Mutating a minibinder against a rhodanese-like protein

The starting design is an 89-residue minibinder that lies against a rhodanese-like domain-containing protein from Phaeodactylibacter, mainly through the binder's second helix.

Target sequence, possibly one domain of the protein: MLPYRALSADLFLVELALTQDAVLLDVRTAKELSDAPPLEGAEHLDYLDDDFDVALDSMDVMRPYFIYDDGGRRALLAVQKMARAGFLQLAYLVGGQAALKREGLMD

Starting binder: DNYIEPRLKAMTDEERRFLFKILDHLEAKIRRAIANKEGGGEEEEEEEEEEEEEEEEEEEAIQFMTKEELKMLLKLVQKIKEMLKKLMQ

This is the structural model for those sequences.
Amino acid sequence: MLPYRALSADLFLVELALTQDAVLLDVRTAKELSDAPPLEGAEHLDYLDDDFDVALDSMDVMRPYFIYDDGGRRALLAVQKMARAGFLQLAYLVGGQAALKREGLMD
Amino acid sequence: DNYIEPRLKAMTDEERRFLFKILDHLEAKIRRAIANKEGGGEEEEEEEEEEEEEEEEEEEAIQFMTKEELKMLLKLVQKIKEMLKKLMQ
């Protein structure tokens, strides 16, 4: 399968905090961002945007990326695309922001 | 350790406290996973009623780790917590 890791809420946050040069990528829609703010430090790249695949061409595939959305599904699809595009260090948040809320690891 | 300590030193005390909280949560999950794999102890089976708030175990990594790998991860988590305590003095 593709080289990416599925991380639980606590492990996702720990590894994000401890990984040098990490990129936290919010792949939710712009509307979702207006309804609920992104995690602190997140860069935004809407997975459903027609330009998502093109935007990957300008990104540094050597950096570690930590991808999340609201429920985890789009994040999974995004990491699969990124892995096919040659990104070397990928992880996504299983269960999305909803998991963070359920476990008491955000608001 | 070489890049972990510099990152911890770069954090504010507020960020360190939050990371410490996350590590506590993770440590509990690791200890539970180790206990389940050892099978020799008196598991708190009767205490499982508190798992009504049990987290959704959608996580892949911990459930696939061997007991030996979990023990190594536990030691790392504990070491990071000690480093955080020292930095927050």

Along that helix, binder Leu19, Ile22, Leu23 and Leu26 cover a hydrophobic patch formed by target Leu11, Leu13 and Val14, while binder Phe18 touches target Leu13 and Leu105. Binder His25 and Lys29 meet target Asp10 with a hydrogen bond and a salt bridge, respectively. Beyond the helix, binder Arg7 and Met11 reach target Ala17, and Glu58, in the binder's long acidic loop, rests on target Val94. All structures here are modeled, and every statement about binding is a prediction from those models, with nothing measured.

1. What does p.Lys21Thr/p.His25Trp do to the starting design? The variant is predicted to bind much more weakly. Binder Lys21 normally hydrogen-bonds to the backbone of target Gly104, and binder His25 to target Asp10. Threonine may be too short and tryptophan too bulky to keep these bonds, but the variant cannot be placed reliably enough to tell.

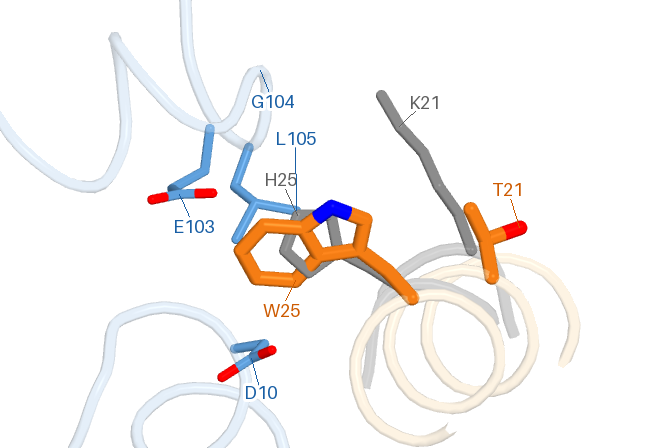
Binder p.Lys21Thr/p.His25Trp, with old side chains in gray, new ones in orange, and target Asp10, Glu103, Gly104 and Leu105 in blue. Here and below, any dashes link polar atoms that lie close in one sampled model; only those that persist from model to model count as bonds in the text.

2. How does a charge reversal on the second helix, p.Glu14Lys, fare? It is predicted to be helpful, and the variant becomes the working design. Neither side chain holds a steady contact, although binder Glu60 now touches target Ser8. Less negative charge may suit this acidic target, but the contacts offer no direct explanation.

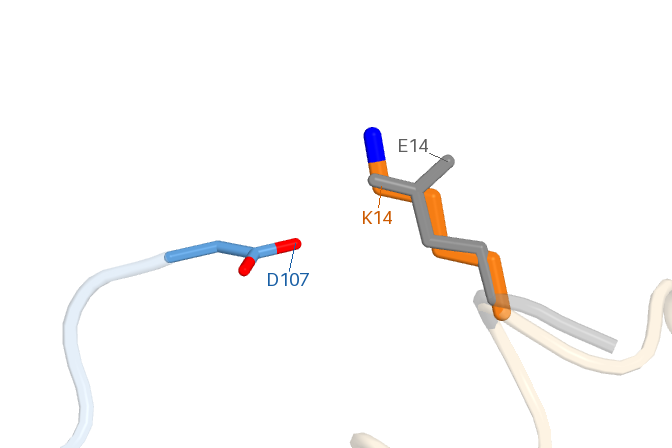
Binder p.Glu14Lys with target Asp107.

3. What follows from p.Met11Ser, in the loop after the first helix? This variant is predicted to bind worse and is dropped. Methionine lies against target Ala17, whereas the short, polar serine finds no lasting partner. A new contact between binder Ile4 and target Leu18 apparently does not replace that nonpolar packing.

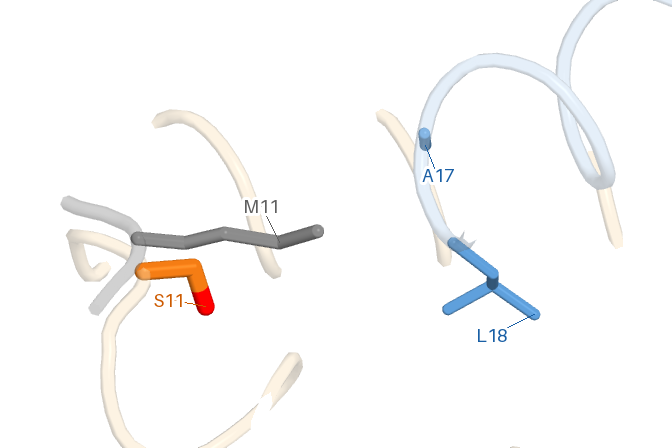
Binder p.Met11Ser with target Ala17 and Leu18.

4. How does p.Phe18Arg/p.His25Ala/p.Glu57Ser/p.Ile80Trp compare with the working design? It is predicted to bind more weakly and is set aside. Binder Arg18 trades aromatic packing for a salt bridge to target Asp107 and a hydrogen bond to the backbone of target Leu105, while binder Trp80 reaches target Val14 and Leu18. However, the hydrogen bonds from binder positions 21 and 25 disappear, and these losses may outweigh the gains.

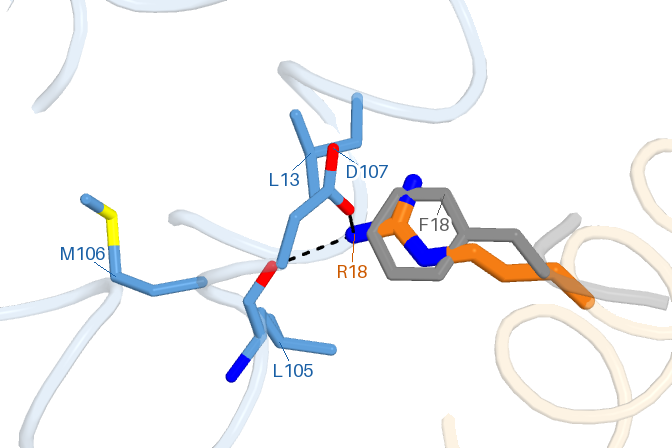
Binder p.Phe18Arg with target Leu13, Leu105, Met106 and Asp107.

5. What happens with p.Arg7Leu/p.Met11Val/p.Leu26Val/p.Glu60Arg? The set is predicted to destabilize the complex greatly. It alters the binder's contacts with target Ala17 through Gln20, Asp10, Leu11 and Ser8 all at once. No dependable pose emerges, so the loss cannot be traced to one mutation, and none is kept.

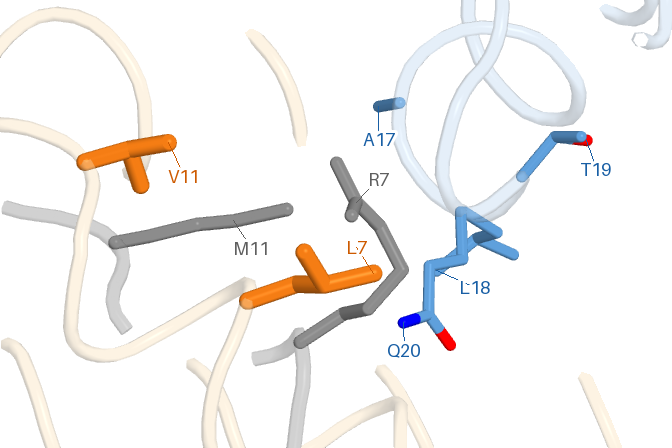
Binder p.Arg7Leu/p.Met11Val with target Ala17 through Gln20.

6. And p.Phe18Leu/p.Leu26Ser, both on the second helix? This pair is predicted to be very harmful and is discarded. In the working design, binder Phe18 lies along target Leu105, Met106 and Asp107, and binder Leu26 against target Asp10 and Leu11. Smaller side chains plausibly bury less nonpolar surface, though the variant's placement is uncertain.

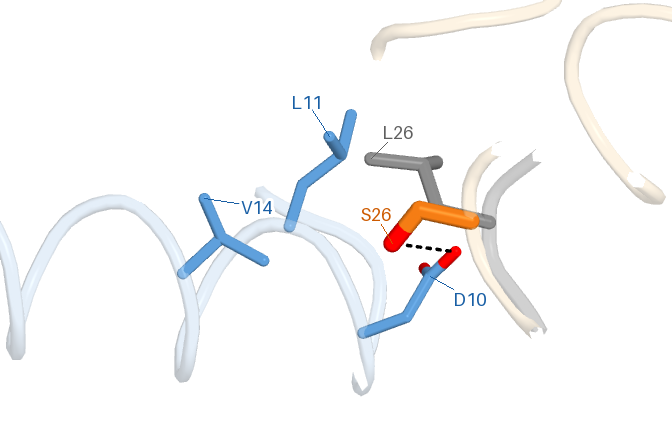
Binder p.Leu26Ser with target Asp10, Leu11 and Val14.

7. What does exchanging one ring for another, p.His25Phe, do? The variant is predicted to bind worse, so histidine stays. Phenylalanine still sits against target Asp10 and Glu103, but loses the hydrogen bond to the former and the contact with target Leu105. This single mutation suggests that the acidic site prefers a ring able to donate a hydrogen bond.

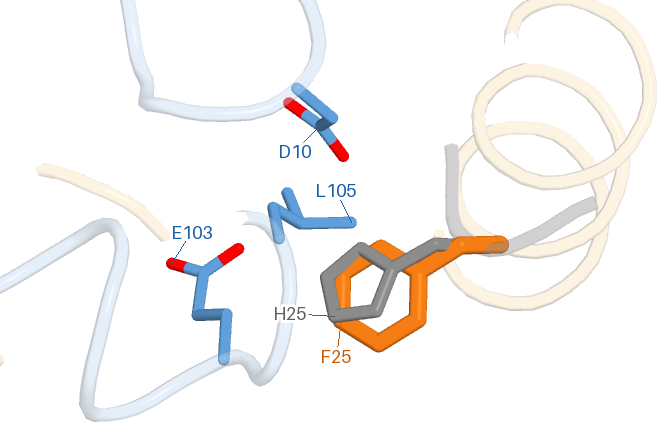
Binder p.His25Phe with target Asp10, Glu103 and Leu105.

8. Where does p.Tyr3Phe/p.Arg7Gln/p.Leu23Lys/p.Glu58Lys lead? The result is predicted to bind far worse and is not pursued. Binder Leu23 had covered target Val14, a nonpolar spot that probably suits lysine poorly. With simultaneous mutations and no trustworthy pose, that remains a guess.

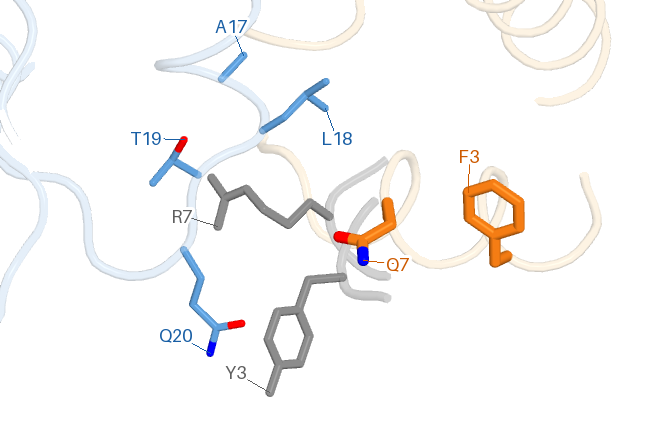
Binder p.Tyr3Phe/p.Arg7Gln, laid onto the earlier design's pose, with target Ala17 through Gln20.

9. How does the complex respond to p.Arg7Ser/p.Lys21Arg/p.His25Ser/p.Glu60Asp? These mutations are predicted to destabilize it severely and are left behind. Binder Ser7 touches only target Leu18, binder Arg21 merely grazes target Gly104, and binder Ser25 has no steady partner. Each has lost a hydrogen bond, which together may explain the result. Binder Asp60 keeps the contact with target Ser8.

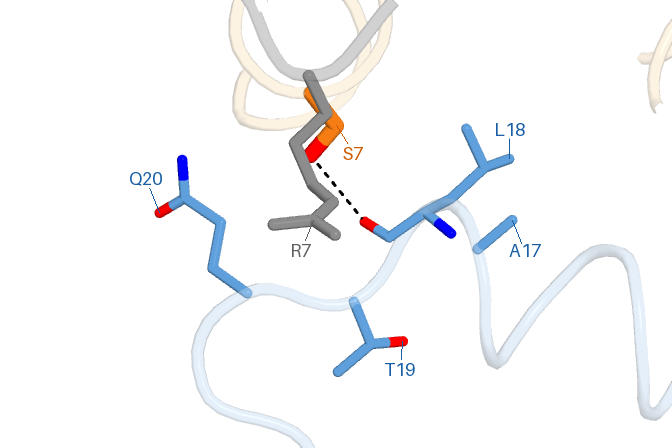
Binder p.Arg7Ser with target Ala17 through Gln20.

10. What about p.Glu55Ser/p.Glu56Asp/p.Glu57Leu/p.Glu58Asp in the acidic loop? The set is predicted to be harmless but no improvement, so the working design stands. Binder position 58 lets go of target Ala6, and binder Leu57 only brushes target Val94. These glutamates seem to contribute little.

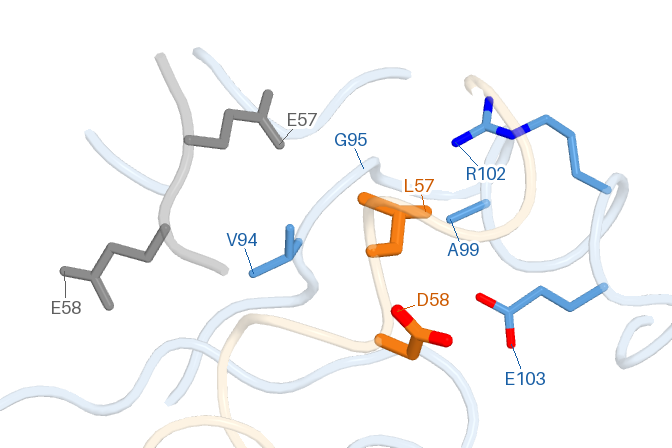
Binder p.Glu57Leu/p.Glu58Asp, with the old binder laid onto the new pose, and target Val94, Gly95, Ala99, Arg102 and Glu103.

11. What does p.Glu58Gly/p.Ala61Glu do in the same loop? The variant is predicted to bind much more tightly and becomes the working design. Where alanine only skimmed target Ala6, binder Glu61 forms a backbone-to-backbone hydrogen bond with it, makes a salt bridge with target Arg5 and rests on target Leu7. Binder Gly58 gives up its own contact but may help the loop bend into place, so either mutation could contribute.

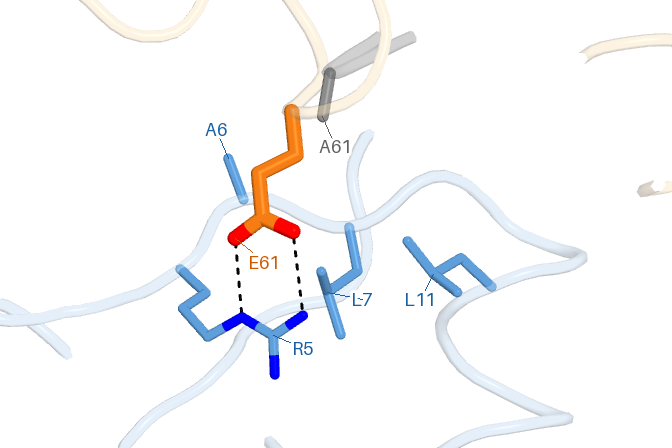
Binder p.Ala61Glu with target Arg5, Ala6, Leu7 and Leu11.

12. How does p.Glu53Ala, earlier in the loop, turn out? It is predicted to leave binding about the same and is not adopted. Neither side chain steadily engages the target, which probably explains the indifference.

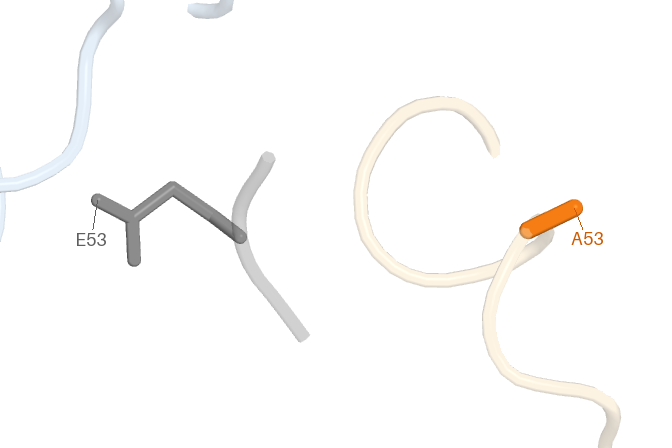
Binder p.Glu53Ala, with the old binder laid onto the new pose and no target residue close enough to draw.

13. What comes of p.Arg7Ile/p.Ala33Leu/p.Glu57Gly/p.Glu59Asn? Together they are predicted to stabilize the complex, and all enter the working design. Binder Ile7 still meets target Leu18 and Gln20 but loses arginine's hydrogen bond to the backbone of target Ala17. Binder Gly57 gives up contacts with target Leu76 and Tyr92, and the other two mutations add none. The contacts do not account for the gain.

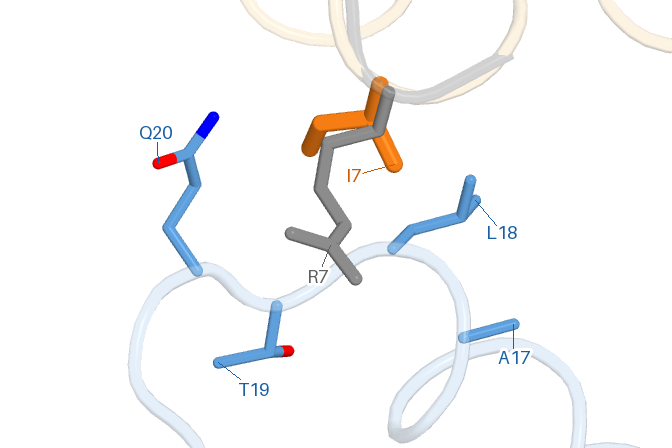
Binder p.Arg7Ile with target Ala17 through Gln20.

14. What is the effect of p.Ile22Ala/p.Ile62Leu? The variant is predicted to bind about as well, leaving the working design unchanged. Binder Ala22 keeps target Leu13 but no longer reaches target Asp10 or Val14. Meanwhile, binder Leu62 and Leu26 settle on target Leu11, and binder Phe18 on target Leu13, perhaps compensating.

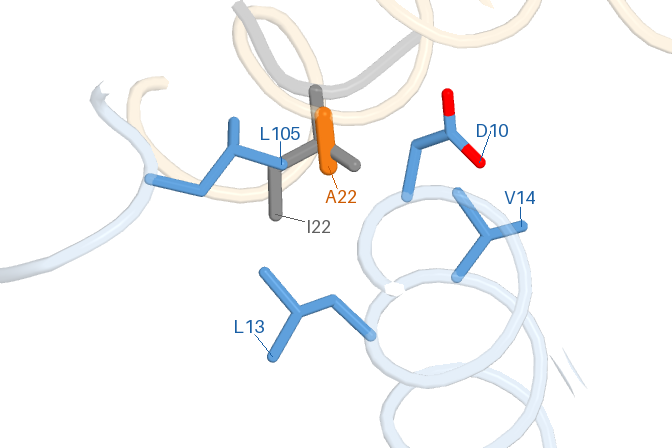
Binder p.Ile22Ala with target Asp10, Leu13, Val14 and Leu105.

15. How does p.Gly41Asp, which adds a charge to the loop, fare? It is predicted to be neutral and is not retained. Binder position 41 has no steady contact either way, and an added touch between binder Phe18 and target Met106 brings no evident benefit.

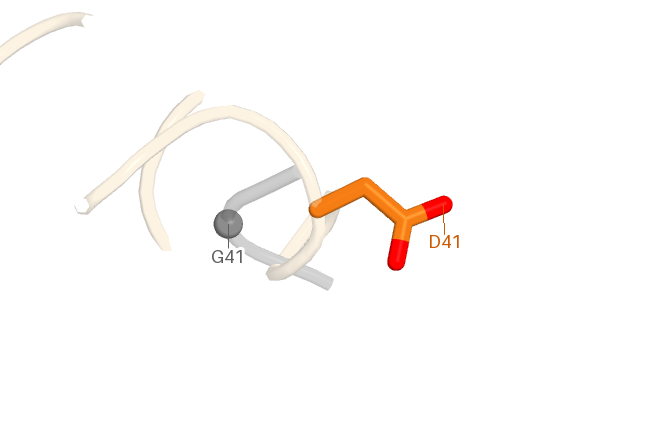
Binder p.Gly41Asp, with no target residue near enough to draw.

16. What happens with p.Ile4Val/p.Met11Leu/p.Glu60Ile/p.Glu61Ser? This variant is predicted to bind far more weakly and is dropped. Binder Ser61 lacks both the salt bridge to target Arg5 and the backbone bond to target Ala6. Binder position 60 moves from target Ser8 and Val94 to target Arg5, and binder Leu11 fails to hold target Ala17. Any of these changes could contribute.

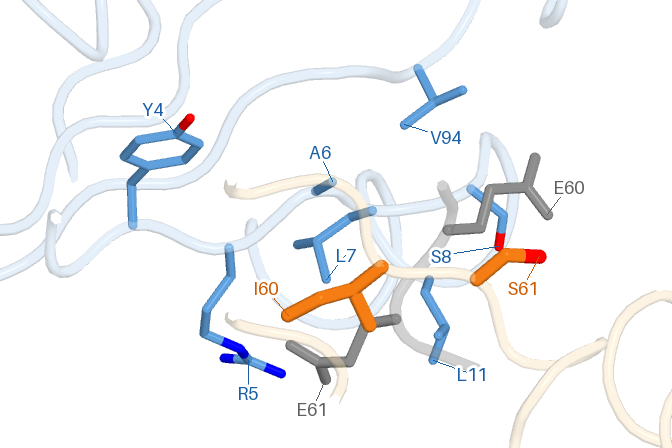
Binder p.Glu60Ile/p.Glu61Ser with target Tyr4 through Ser8, Leu11 and Val94.

17. And p.Ile7Val/p.Glu61Asn? The pair is predicted to be very harmful and is not kept. Binder Val7 preserves the contacts with target Leu18 and Gln20, but uncharged binder Asn61 loses its hold on target Arg5, Ala6 and Leu7, and the pose shifts. Losing the glutamate is the likelier cause, although it is not changed alone.

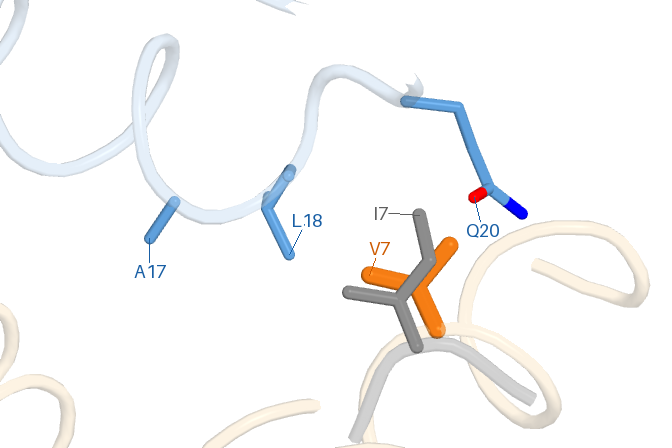
Binder p.Ile7Val with target Ala17, Leu18 and Gln20.

The best design overall is variant 13, which carries p.Arg7Ile/p.Glu14Lys/p.Ala33Leu/p.Glu57Gly/p.Glu58Gly/p.Glu59Asn/p.Ala61Glu. It is predicted to bind far better than the starting design, with a confidently modeled interface.

Final binder: DNYIEPILKAMTDKERRFLFKILDHLEAKIRRLIANKEGGGEEEEEEEEEEEEEEEGGNEEIQFMTKEELKMLLKLVQKIKEMLKKLMQ

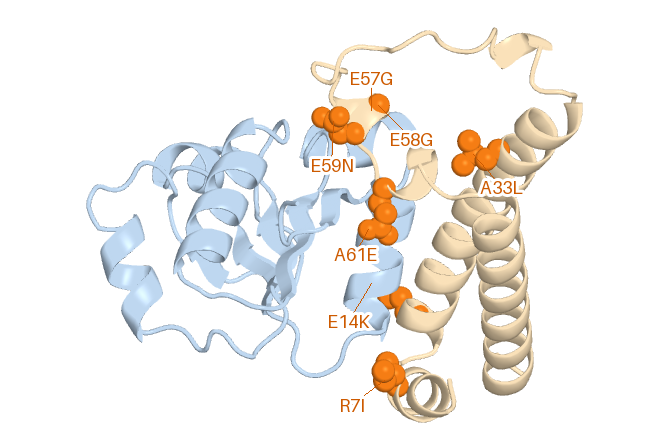
The whole final complex, with the target in pale blue, the binder in pale orange and side chains that differ from the start as orange spheres.

The predictions favor a binder helix with a nonpolar face and polar edges. Binder Leu19, Ile22 and Leu23 cover target Val14, flanked by binder Phe18 and Leu26, although alanine is tolerated at position 22 alongside p.Ile62Leu. Binder His25 and Lys29 offer target Asp10 a hydrogen bond and a positive charge, and binder Lys21 reaches the backbone of target Gly104.

Elsewhere, they favor lysine over glutamate at binder position 14, binder Met11 against target Ala17, and binder Glu61 paired with target Arg5, with binder Glu60 resting on target Ser8 and Val94. Isoleucine serves at binder position 7 without a hydrogen bond, and binder positions 41, 53 and 55 to 58 appear permissive. The predictions argue against replacing binder His25 or Met11 and, on the less direct evidence of combined mutations, against losing binder Glu61 or putting small or charged side chains at binder positions 18, 23 and 26.